# Side-chain replacements in a minibinder for MraZ

The target was the bacterial transcriptional regulator MraZ.

Target sequence: MNQYAFIGQYRHAMDDKGRILIPKPFRSDGDGNQISSYVLTMGYEPCLCLFPKRKWLQIVSDITRTPPTDDFGRLFLRKVLSRAVYQNPDKIGRIIVPQELRSYAELDSDVFINGVIDKIEIWDITVWEQYMKSVRDNKEELDRKFMELGF

Starting minibinder: SVEEEVEDLLEDMADTFSELWRRFQAGQKSKDPEKRRRARERFIEFARYDLEEYLEALEEILEEAEAQ

A model of the two together, with the target as the first chain:
Amino acid sequence: MNQYAFIGQYRHAMDDKGRILIPKPFRSDGDGNQISSYVLTMGYEPCLCLFPKRKWLQIVSDITRTPPTDDFGRLFLRKVLSRAVYQNPDKIGRIIVPQELRSYAELDSDVFINGVIDKIEIWDITVWEQYMKSVRDNKEELDRKFMELGF
Amino acid sequence: SVEEEVEDLLEDMADTFSELWRRFQAGQKSKDPEKRRRARERFIEFARYDLEEYLEALEEILEEAEAQ
């Protein structure tokens, strides 16, 4: 099983057709093999998640083995899976963000494309700045979490 | 065909850079010099990344055609 180690933040435009260039470092796995298929869906925060297809299939396999029977688990399946789309980057490395996902994440023009270890997040720049401002307003909780993770 | 693939890619590239150029021009209309400078930096940065990808794609198309 390949490990993914996506880190860093990249900035680019979403074009008028909803296309976003995946940064080159996010197109290779930890062994240096090219990633040719992804799944794009909604994130928990007001952003999008982009998973390498292999990682996505692991998530789905785990769900299939132990399906949720609670209301929240079934809500997760309906909301997230109904909006998930497979994406194969085009010849220059772009994916297409469907209108529903653009609306969900409030994508307008420029985006941040962030590595989050085994997934990629896509944020509208303005939404990201507002989110980070609110995180600073919760400094005490953030400090506690840093200590829990060993920072 | 190879010709069709190259022509489609070149057309796509022209559209992409035209869009980047239009956004640059809009930013240049700002009365704030700092915003004008940032619009120039944005244009160069994004154009550079896009150009690198278009050149790699063109190279790949031509190399595949040679292998046939």

All structures were computed, and every change in binding described here is a prediction rather than a measurement.

## The second helix of the binder

The first variant, Ala57Gln, lengthened a small binder side chain that rested against target Lys91. Predicted binding was greatly reduced, and the variant could not be placed on MraZ with confidence. There may have been too little room for glutamine, although no reliable structure was available to show this.

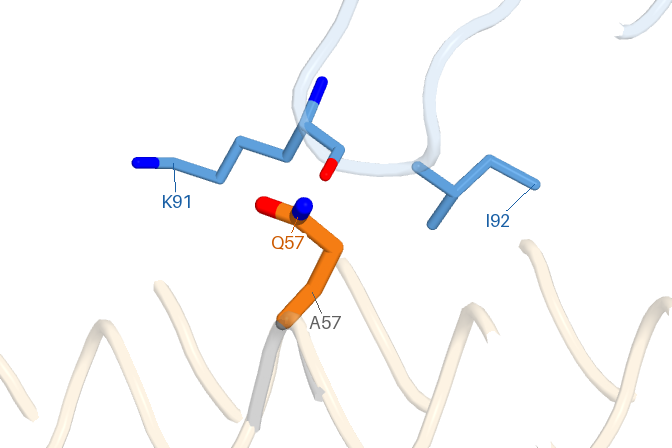
Ala57Gln overlaid on the baseline pose near target Lys91 and Ile92, with the old side chain gray, the new one orange and target residues blue. Throughout, dashed lines are the polar contacts of just the one model drawn; the description keeps to bonds found in a majority of the models.

Phe46Trp enlarged a binder ring that lay against target Arg11, His12, Ala13 and Asp110. This variant came out behind in the prediction. Tryptophan kept the other contacts but no longer reached Arg11, and binder Arg23 lost its links to target Asp16 and Ser109. The wider indole ring probably fitted this surface less well.

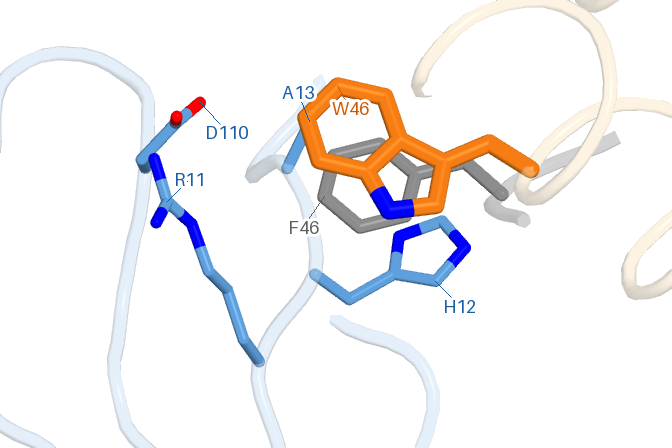
Phe46Trp with target Arg11, His12, Ala13 and Asp110.

Ile61Leu moved the branch point of another binder side chain touching target Lys91. Predicted binding was essentially unchanged, and the starting design remained the baseline. Leucine made no persistent contact with MraZ, which suggested that the isoleucine contact had contributed little.

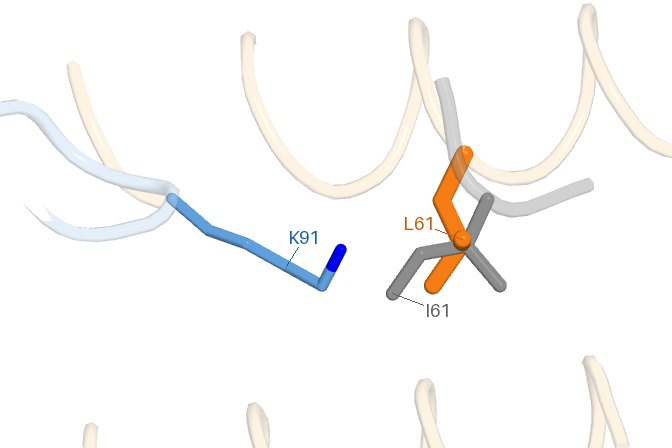
Ile61Leu with target Lys91.

## The patch around target Leu21 and Ile92

Binder Glu53 lay against target Leu21 and Ile92 while forming salt bridges with target Lys24 and Arg27. With the replacement Glu53Ile, computed binding went down. Isoleucine retained the nonpolar contacts but could not pair with the basic residues. Either the missing charge or the bulk of a side chain branched close to the backbone could have been responsible.

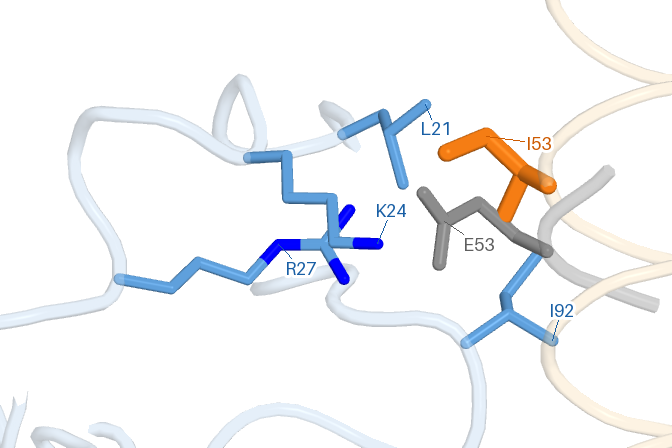
Glu53Ile with target Leu21, Lys24, Arg27 and Ile92.

Glu53Phe put an aromatic ring in place of the same glutamate. It was predicted to destabilize the complex severely, and no dependable binding arrangement emerged. Although phenylalanine is chemically compatible with leucine and isoleucine, its rigid ring may have needed more space than the site offered.

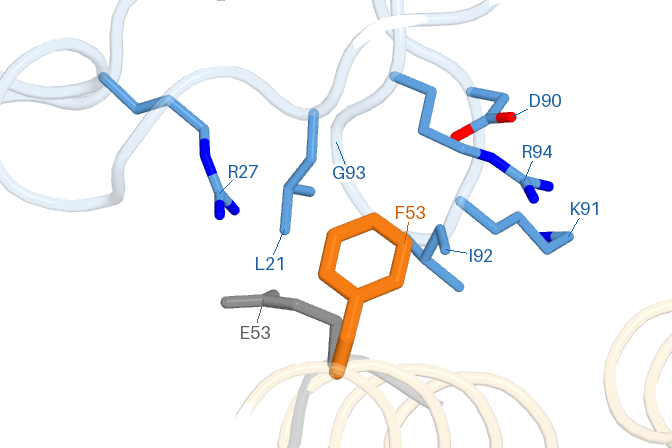
Glu53Phe overlaid on the baseline pose, with target Leu21, Arg27 and Asp90 through Arg94.

Glu53Trp introduced a still larger ring there. This variant fell far behind the baseline in the prediction, again with its position on MraZ uncertain. The result was consistent with crowding near target Leu21 and Ile92.

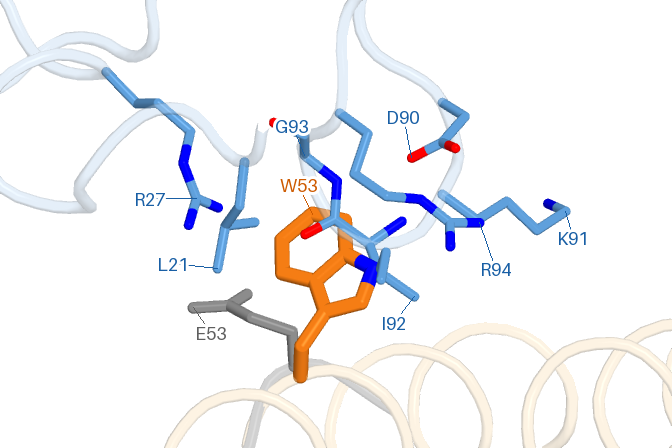
Glu53Trp overlaid on the baseline pose, with target Leu21, Arg27 and Asp90 through Arg94.

## Polar contacts of both helices

On the first helix, binder Asp12 formed salt bridges with target Arg19 and Arg94. Asp12Glu kept the charge and added a methylene group. Computed binding dropped sharply, and the model gave no trustworthy placement. Negative charge alone was apparently insufficient, perhaps because the carboxylate had to sit at a particular distance from the helix to meet the arginines.

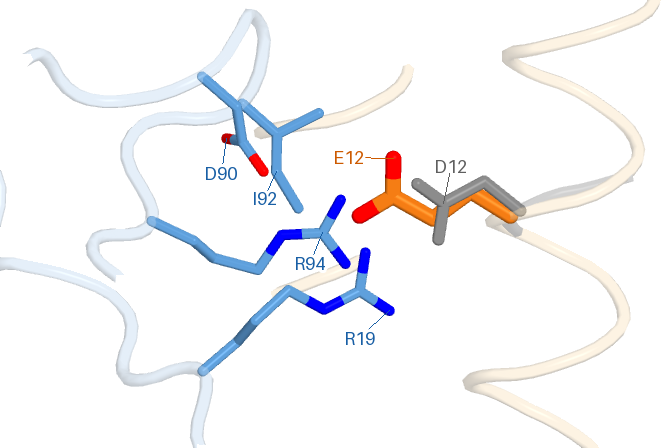
Asp12Glu overlaid on the baseline pose, with target Arg19, Asp90, Ile92 and Arg94.

Asp50Thr replaced a residue of the binder's second helix that was hydrogen-bonded to target His12. The variant came out level with the baseline in the prediction and was not retained. Threonine had no lasting target contact, and binder Arg23 lost its hydrogen bond to target Ser109, so neither bond appeared essential.

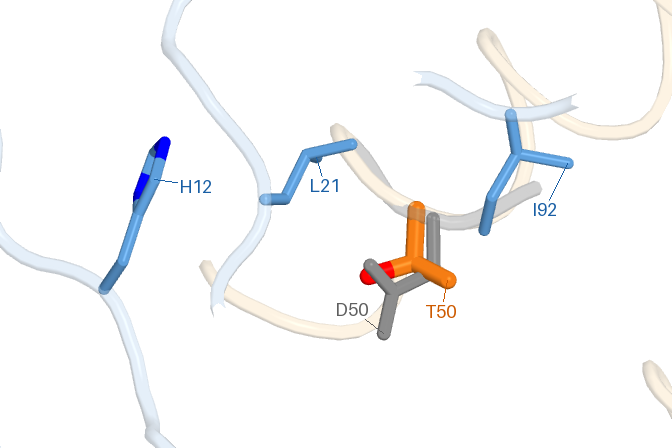
Asp50Thr with target His12, Leu21 and Ile92.

## Binder positions 53 and 19

Glu53Ala reduced to a methyl group the binder side chain that touched target Leu21 and Ile92 and paired with Lys24 and Arg27. Predicted binding was improved, and this variant became the baseline. Alanine still touched Leu21 and Ile92, although the salt bridges were gone, as was the hydrogen bond from binder Thr16 to target Arg94. Since alanine and isoleucine both removed the charge, size and shape offered the likelier explanation for the whole series. A small residue probably let the helix settle against the nonpolar patch, whereas branched or aromatic ones obstructed it.

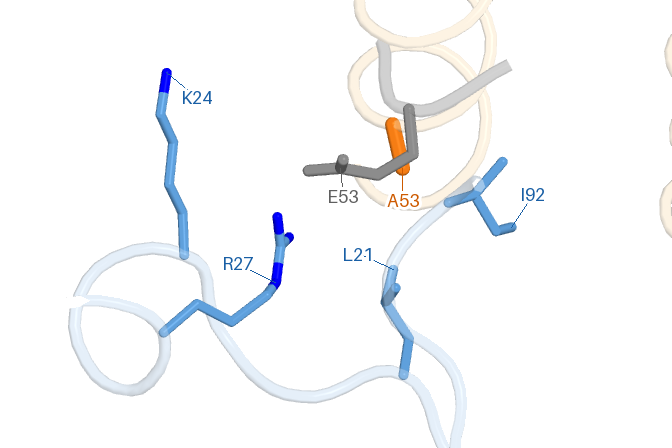
Glu53Ala with target Leu21, Lys24, Arg27 and Ile92.

Glu19Gln neutralized a first-helix residue that lay against the like-charged target residues Asp15 and Asp16 and was hydrogen-bonded to the backbone of the latter. Computed binding hardly moved, so Glu19 stayed. Glutamine preserved the hydrogen bond and the Asp16 contact but no longer touched Asp15. Any repulsion may have been weak, or its relief offset by the lost contact.

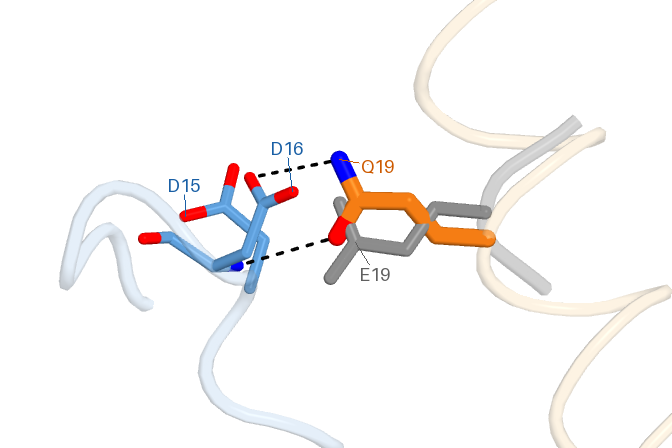
Glu19Gln with target Asp15 and Asp16.

## The target strand from Arg11 to Ala13

In the Ala53 baseline, binder Tyr49 leaned against target His12, Leu21 and Pro23. Tyr49Gln exchanged its ring for a flexible amide. The variant came out ahead in the prediction and was adopted as the baseline. Glutamine touched His12 and formed a hydrogen bond to the backbone of target Arg11. Elsewhere, binder Thr16 regained its bond to target Arg94, and binder Glu56 formed a salt bridge with target Arg27. An amide is well suited to a strand's exposed backbone groups, and these gains plausibly outweighed the lost ring contacts.

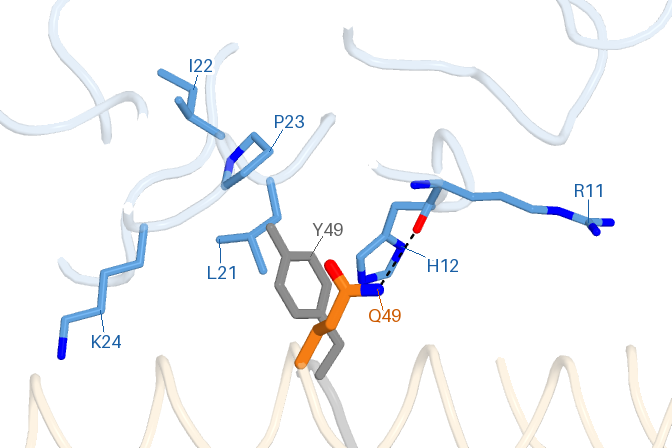
Tyr49Gln with target Arg11, His12 and Leu21 through Lys24.

Phe46Tyr added a hydroxyl to the binder ring that covered target Arg11, His12, Ala13 and Asp110. This replacement was predicted to stabilize the complex and was carried forward with Ala53 and Gln49. Tyrosine kept all the ring's contacts and added a hydrogen bond to Asp110, while binder Glu45 came to rest against Arg11. The gain probably came from supplying a donor to the carboxylate without widening the ring. Binder Arg23 lost its links to target Asp16 and Ser109, just as with tryptophan, so that loss could not account for the opposite outcomes.

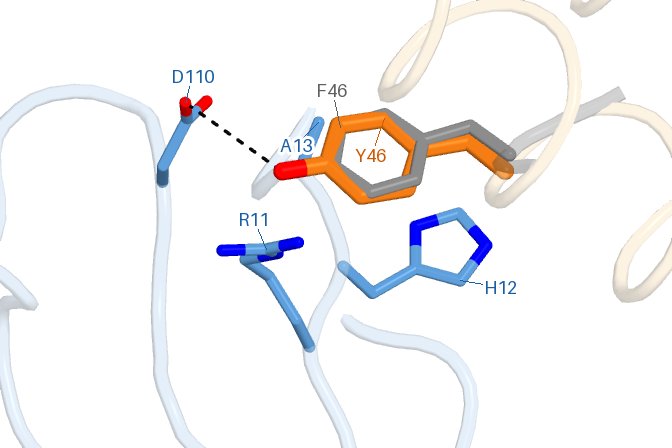
Phe46Tyr with target Arg11, His12, Ala13 and Asp110.

## The binder's outer surface and position 46

Glu7Gln removed a charge early in the first helix, at a residue that did not consistently touch MraZ. Predicted binding stayed about the same, as did the baseline. Glutamine likewise found no partner, suggesting that this charge mattered little to the interface.

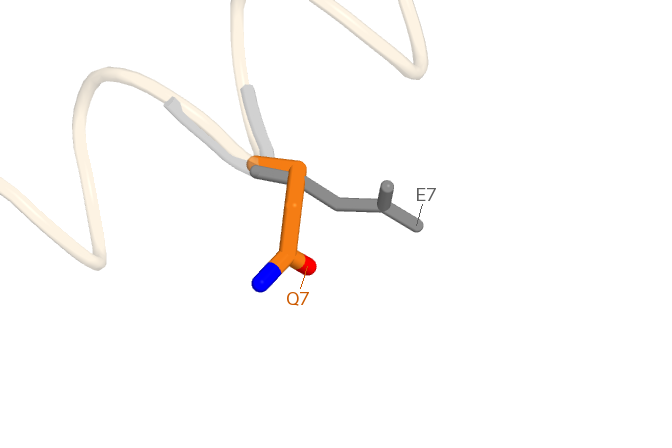
Glu7Gln, with no target residue close enough to be drawn.

Tyr46Gly deleted the binder side chain that spanned target Arg11 to Ala13 and bonded to Asp110. Computed binding went down steeply. Glycine held no contact with the target, and binder Glu45 lost both its packing and its salt bridge with Arg11. Binder Arg23 regained its salt bridge with target Asp16 and binder Ala57 reached target Ile92, but these did not compensate. The ring seemed to anchor this region, and glycine may also have weakened the helix.

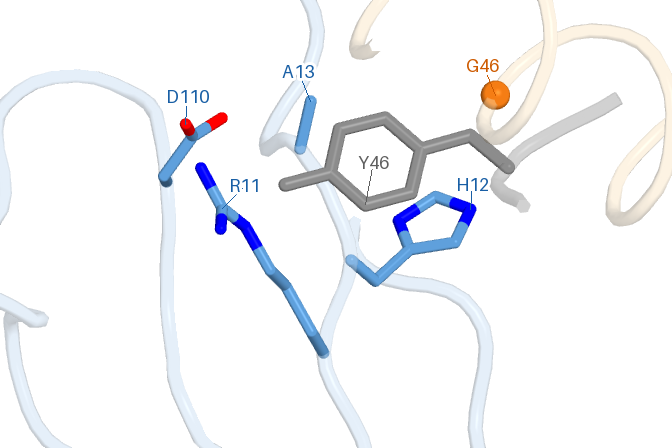
Tyr46Gly with target Arg11, His12, Ala13 and Asp110.

Lys31Gly altered the loop between the binder's helices, where the lysine had no regular target partner. The prediction placed this variant about even with the baseline, which was kept. Glycine also stayed clear of MraZ, and the loop apparently tolerated the added flexibility.

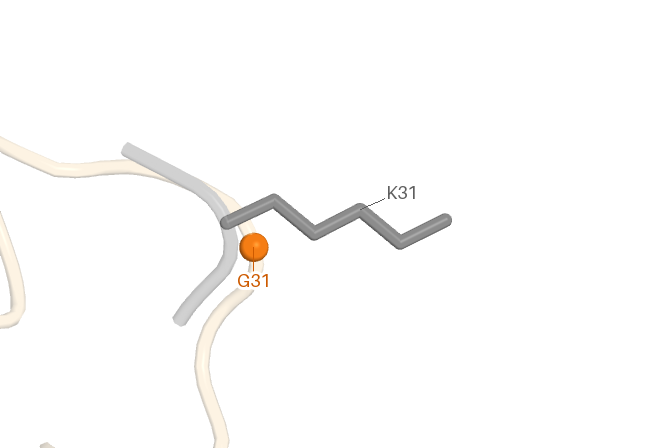
Lys31Gly, with no target residue close enough to be drawn.

Glu60Pro placed proline late in the second helix, replacing a glutamate without a stable target contact. Predicted binding was not appreciably altered, and Glu60 was kept. Proline did not engage the target either. It usually disrupts helices, but any distortion here may have spared the main contacts.

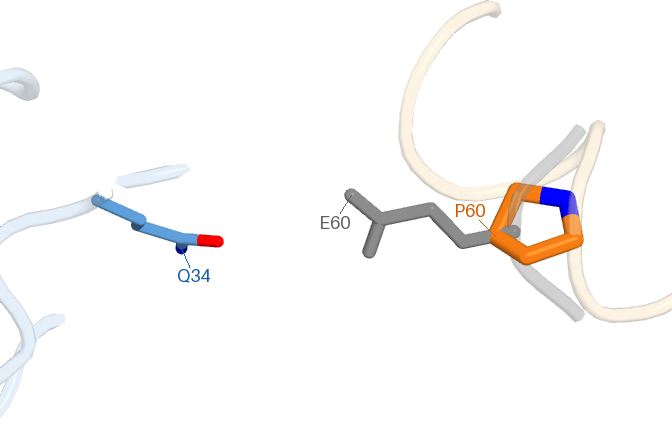
Glu60Pro with target Gln34.

## The target's arginines and His12

Asp12Asn kept the size of the binder residue that paired with target Arg19 and Arg94 but removed its charge. Predicted binding was strongly reduced. Asparagine made only a hydrogen bond to Arg94. Binder Arg42 also lost its packing and salt bridge with target Asp110, and binder Glu45 no longer lay against target Arg11, although binder Arg23 regained its bond to target Ser109. Taken with the glutamate variant, this implied that the site required both the charge and the short reach of aspartate.

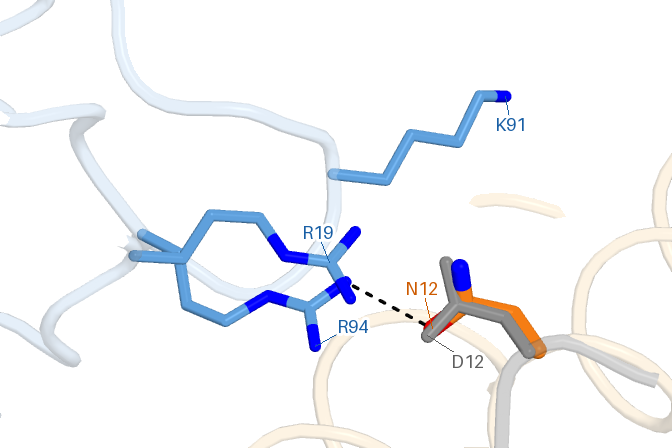
Asp12Asn with target Arg19, Lys91 and Arg94.

Asp50Tyr substituted a large ring for the binder aspartate bonded to target His12. Computed binding went neither clearly up nor down, and Asp50 remained. Tyrosine lay against target His12, Leu21 and Ile92, binder Asp12 touched target Lys91, and binder Arg23 paired with target Asp16. However, Asp12 lost its salt bridge with target Arg19, and binder Tyr46 lost its packing against target Asp110. Gains and losses may have cancelled at a position that had also tolerated threonine.

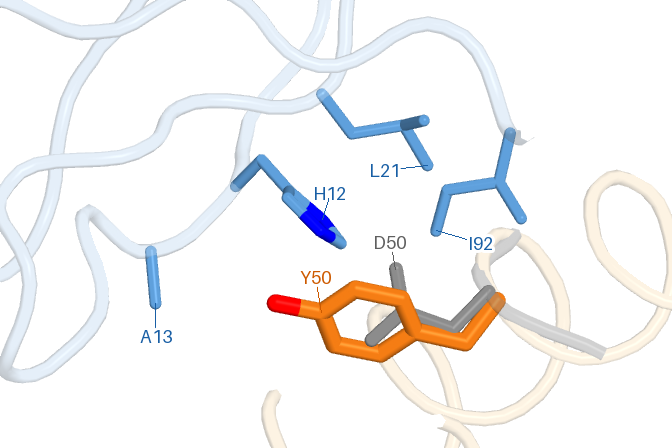
Asp50Tyr with target His12, Ala13, Leu21 and Ile92.

Glu45Leu made a nonpolar residue of the binder glutamate that lay along target Arg11 and formed a salt bridge with it. Predicted binding was effectively unchanged, and the replacement was not kept. Leucine still touched Arg11. Binder Glu5 paired with target Lys91 and binder Arg23 recovered its links to target Asp16 and Ser109, while binder Arg42 lost its packing against target Asp110. The Arg11 salt bridge thus appeared dispensable, at least alongside these shifts.

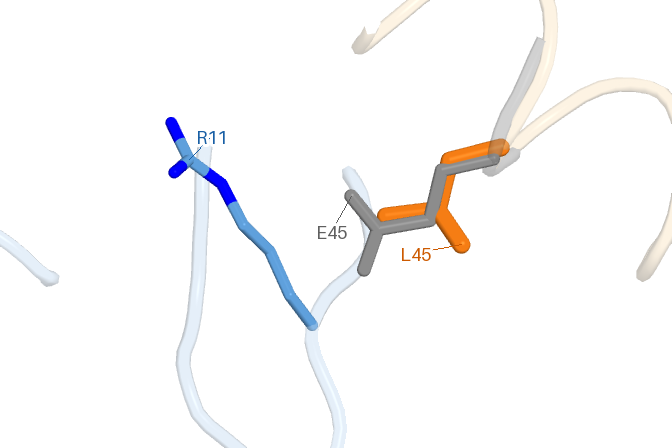
Glu45Leu with target Arg11.

## The interface as a whole

The best design combined Glu53Ala, Tyr49Gln and Phe46Tyr. It came out far ahead of the starting design in the prediction, with a confidently modelled interface.

Final minibinder: SVEEEVEDLLEDMADTFSELWRRFQAGQKSKDPEKRRRARERFIEYARQDLEAYLEALEEILEEAEAQ

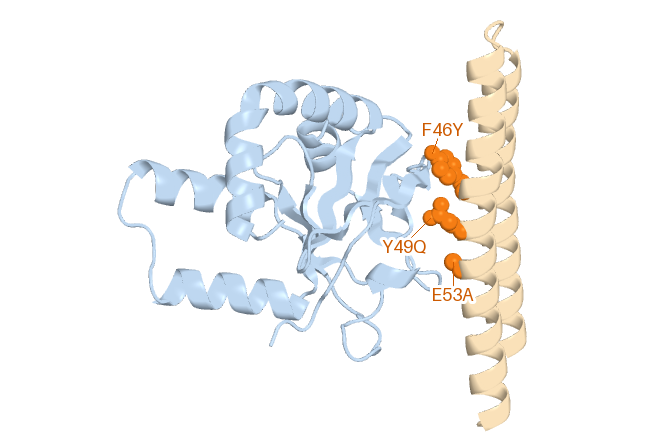
The final complex, with the target pale blue, the binder pale orange and the side chains that differ from the start shown as orange spheres.

The predictions favored aspartate at binder position 12, where a short, negative side chain met target Arg19 and Arg94. At position 46 they favored a single aromatic ring over target Arg11 to Ala13, preferably tyrosine for its hydrogen bond to Asp110. Glutamine suited position 49, reaching the backbone of target Arg11, and alanine suited position 53, against target Leu21 and Ile92.

Around these positions, binder Thr16 and Tyr54 bonded to target Arg94, binder Arg23 and Arg42 paired with target Asp110, and binder Glu52 and Glu56 met target Lys24, with Glu56 also reaching Arg27. None of these binder residues was replaced, so their individual importance remained unknown. The replacements tried at binder positions 7, 19, 31, 45, 50, 60 and 61 made little predicted difference.

The predictions argued against lengthening or neutralizing binder Asp12, removing or widening the ring at position 46, placing isoleucine or an aromatic residue at 53, and enlarging Ala57 to glutamine. Overall, they favored side chains of the right size with well-placed polar groups over added hydrophobic bulk.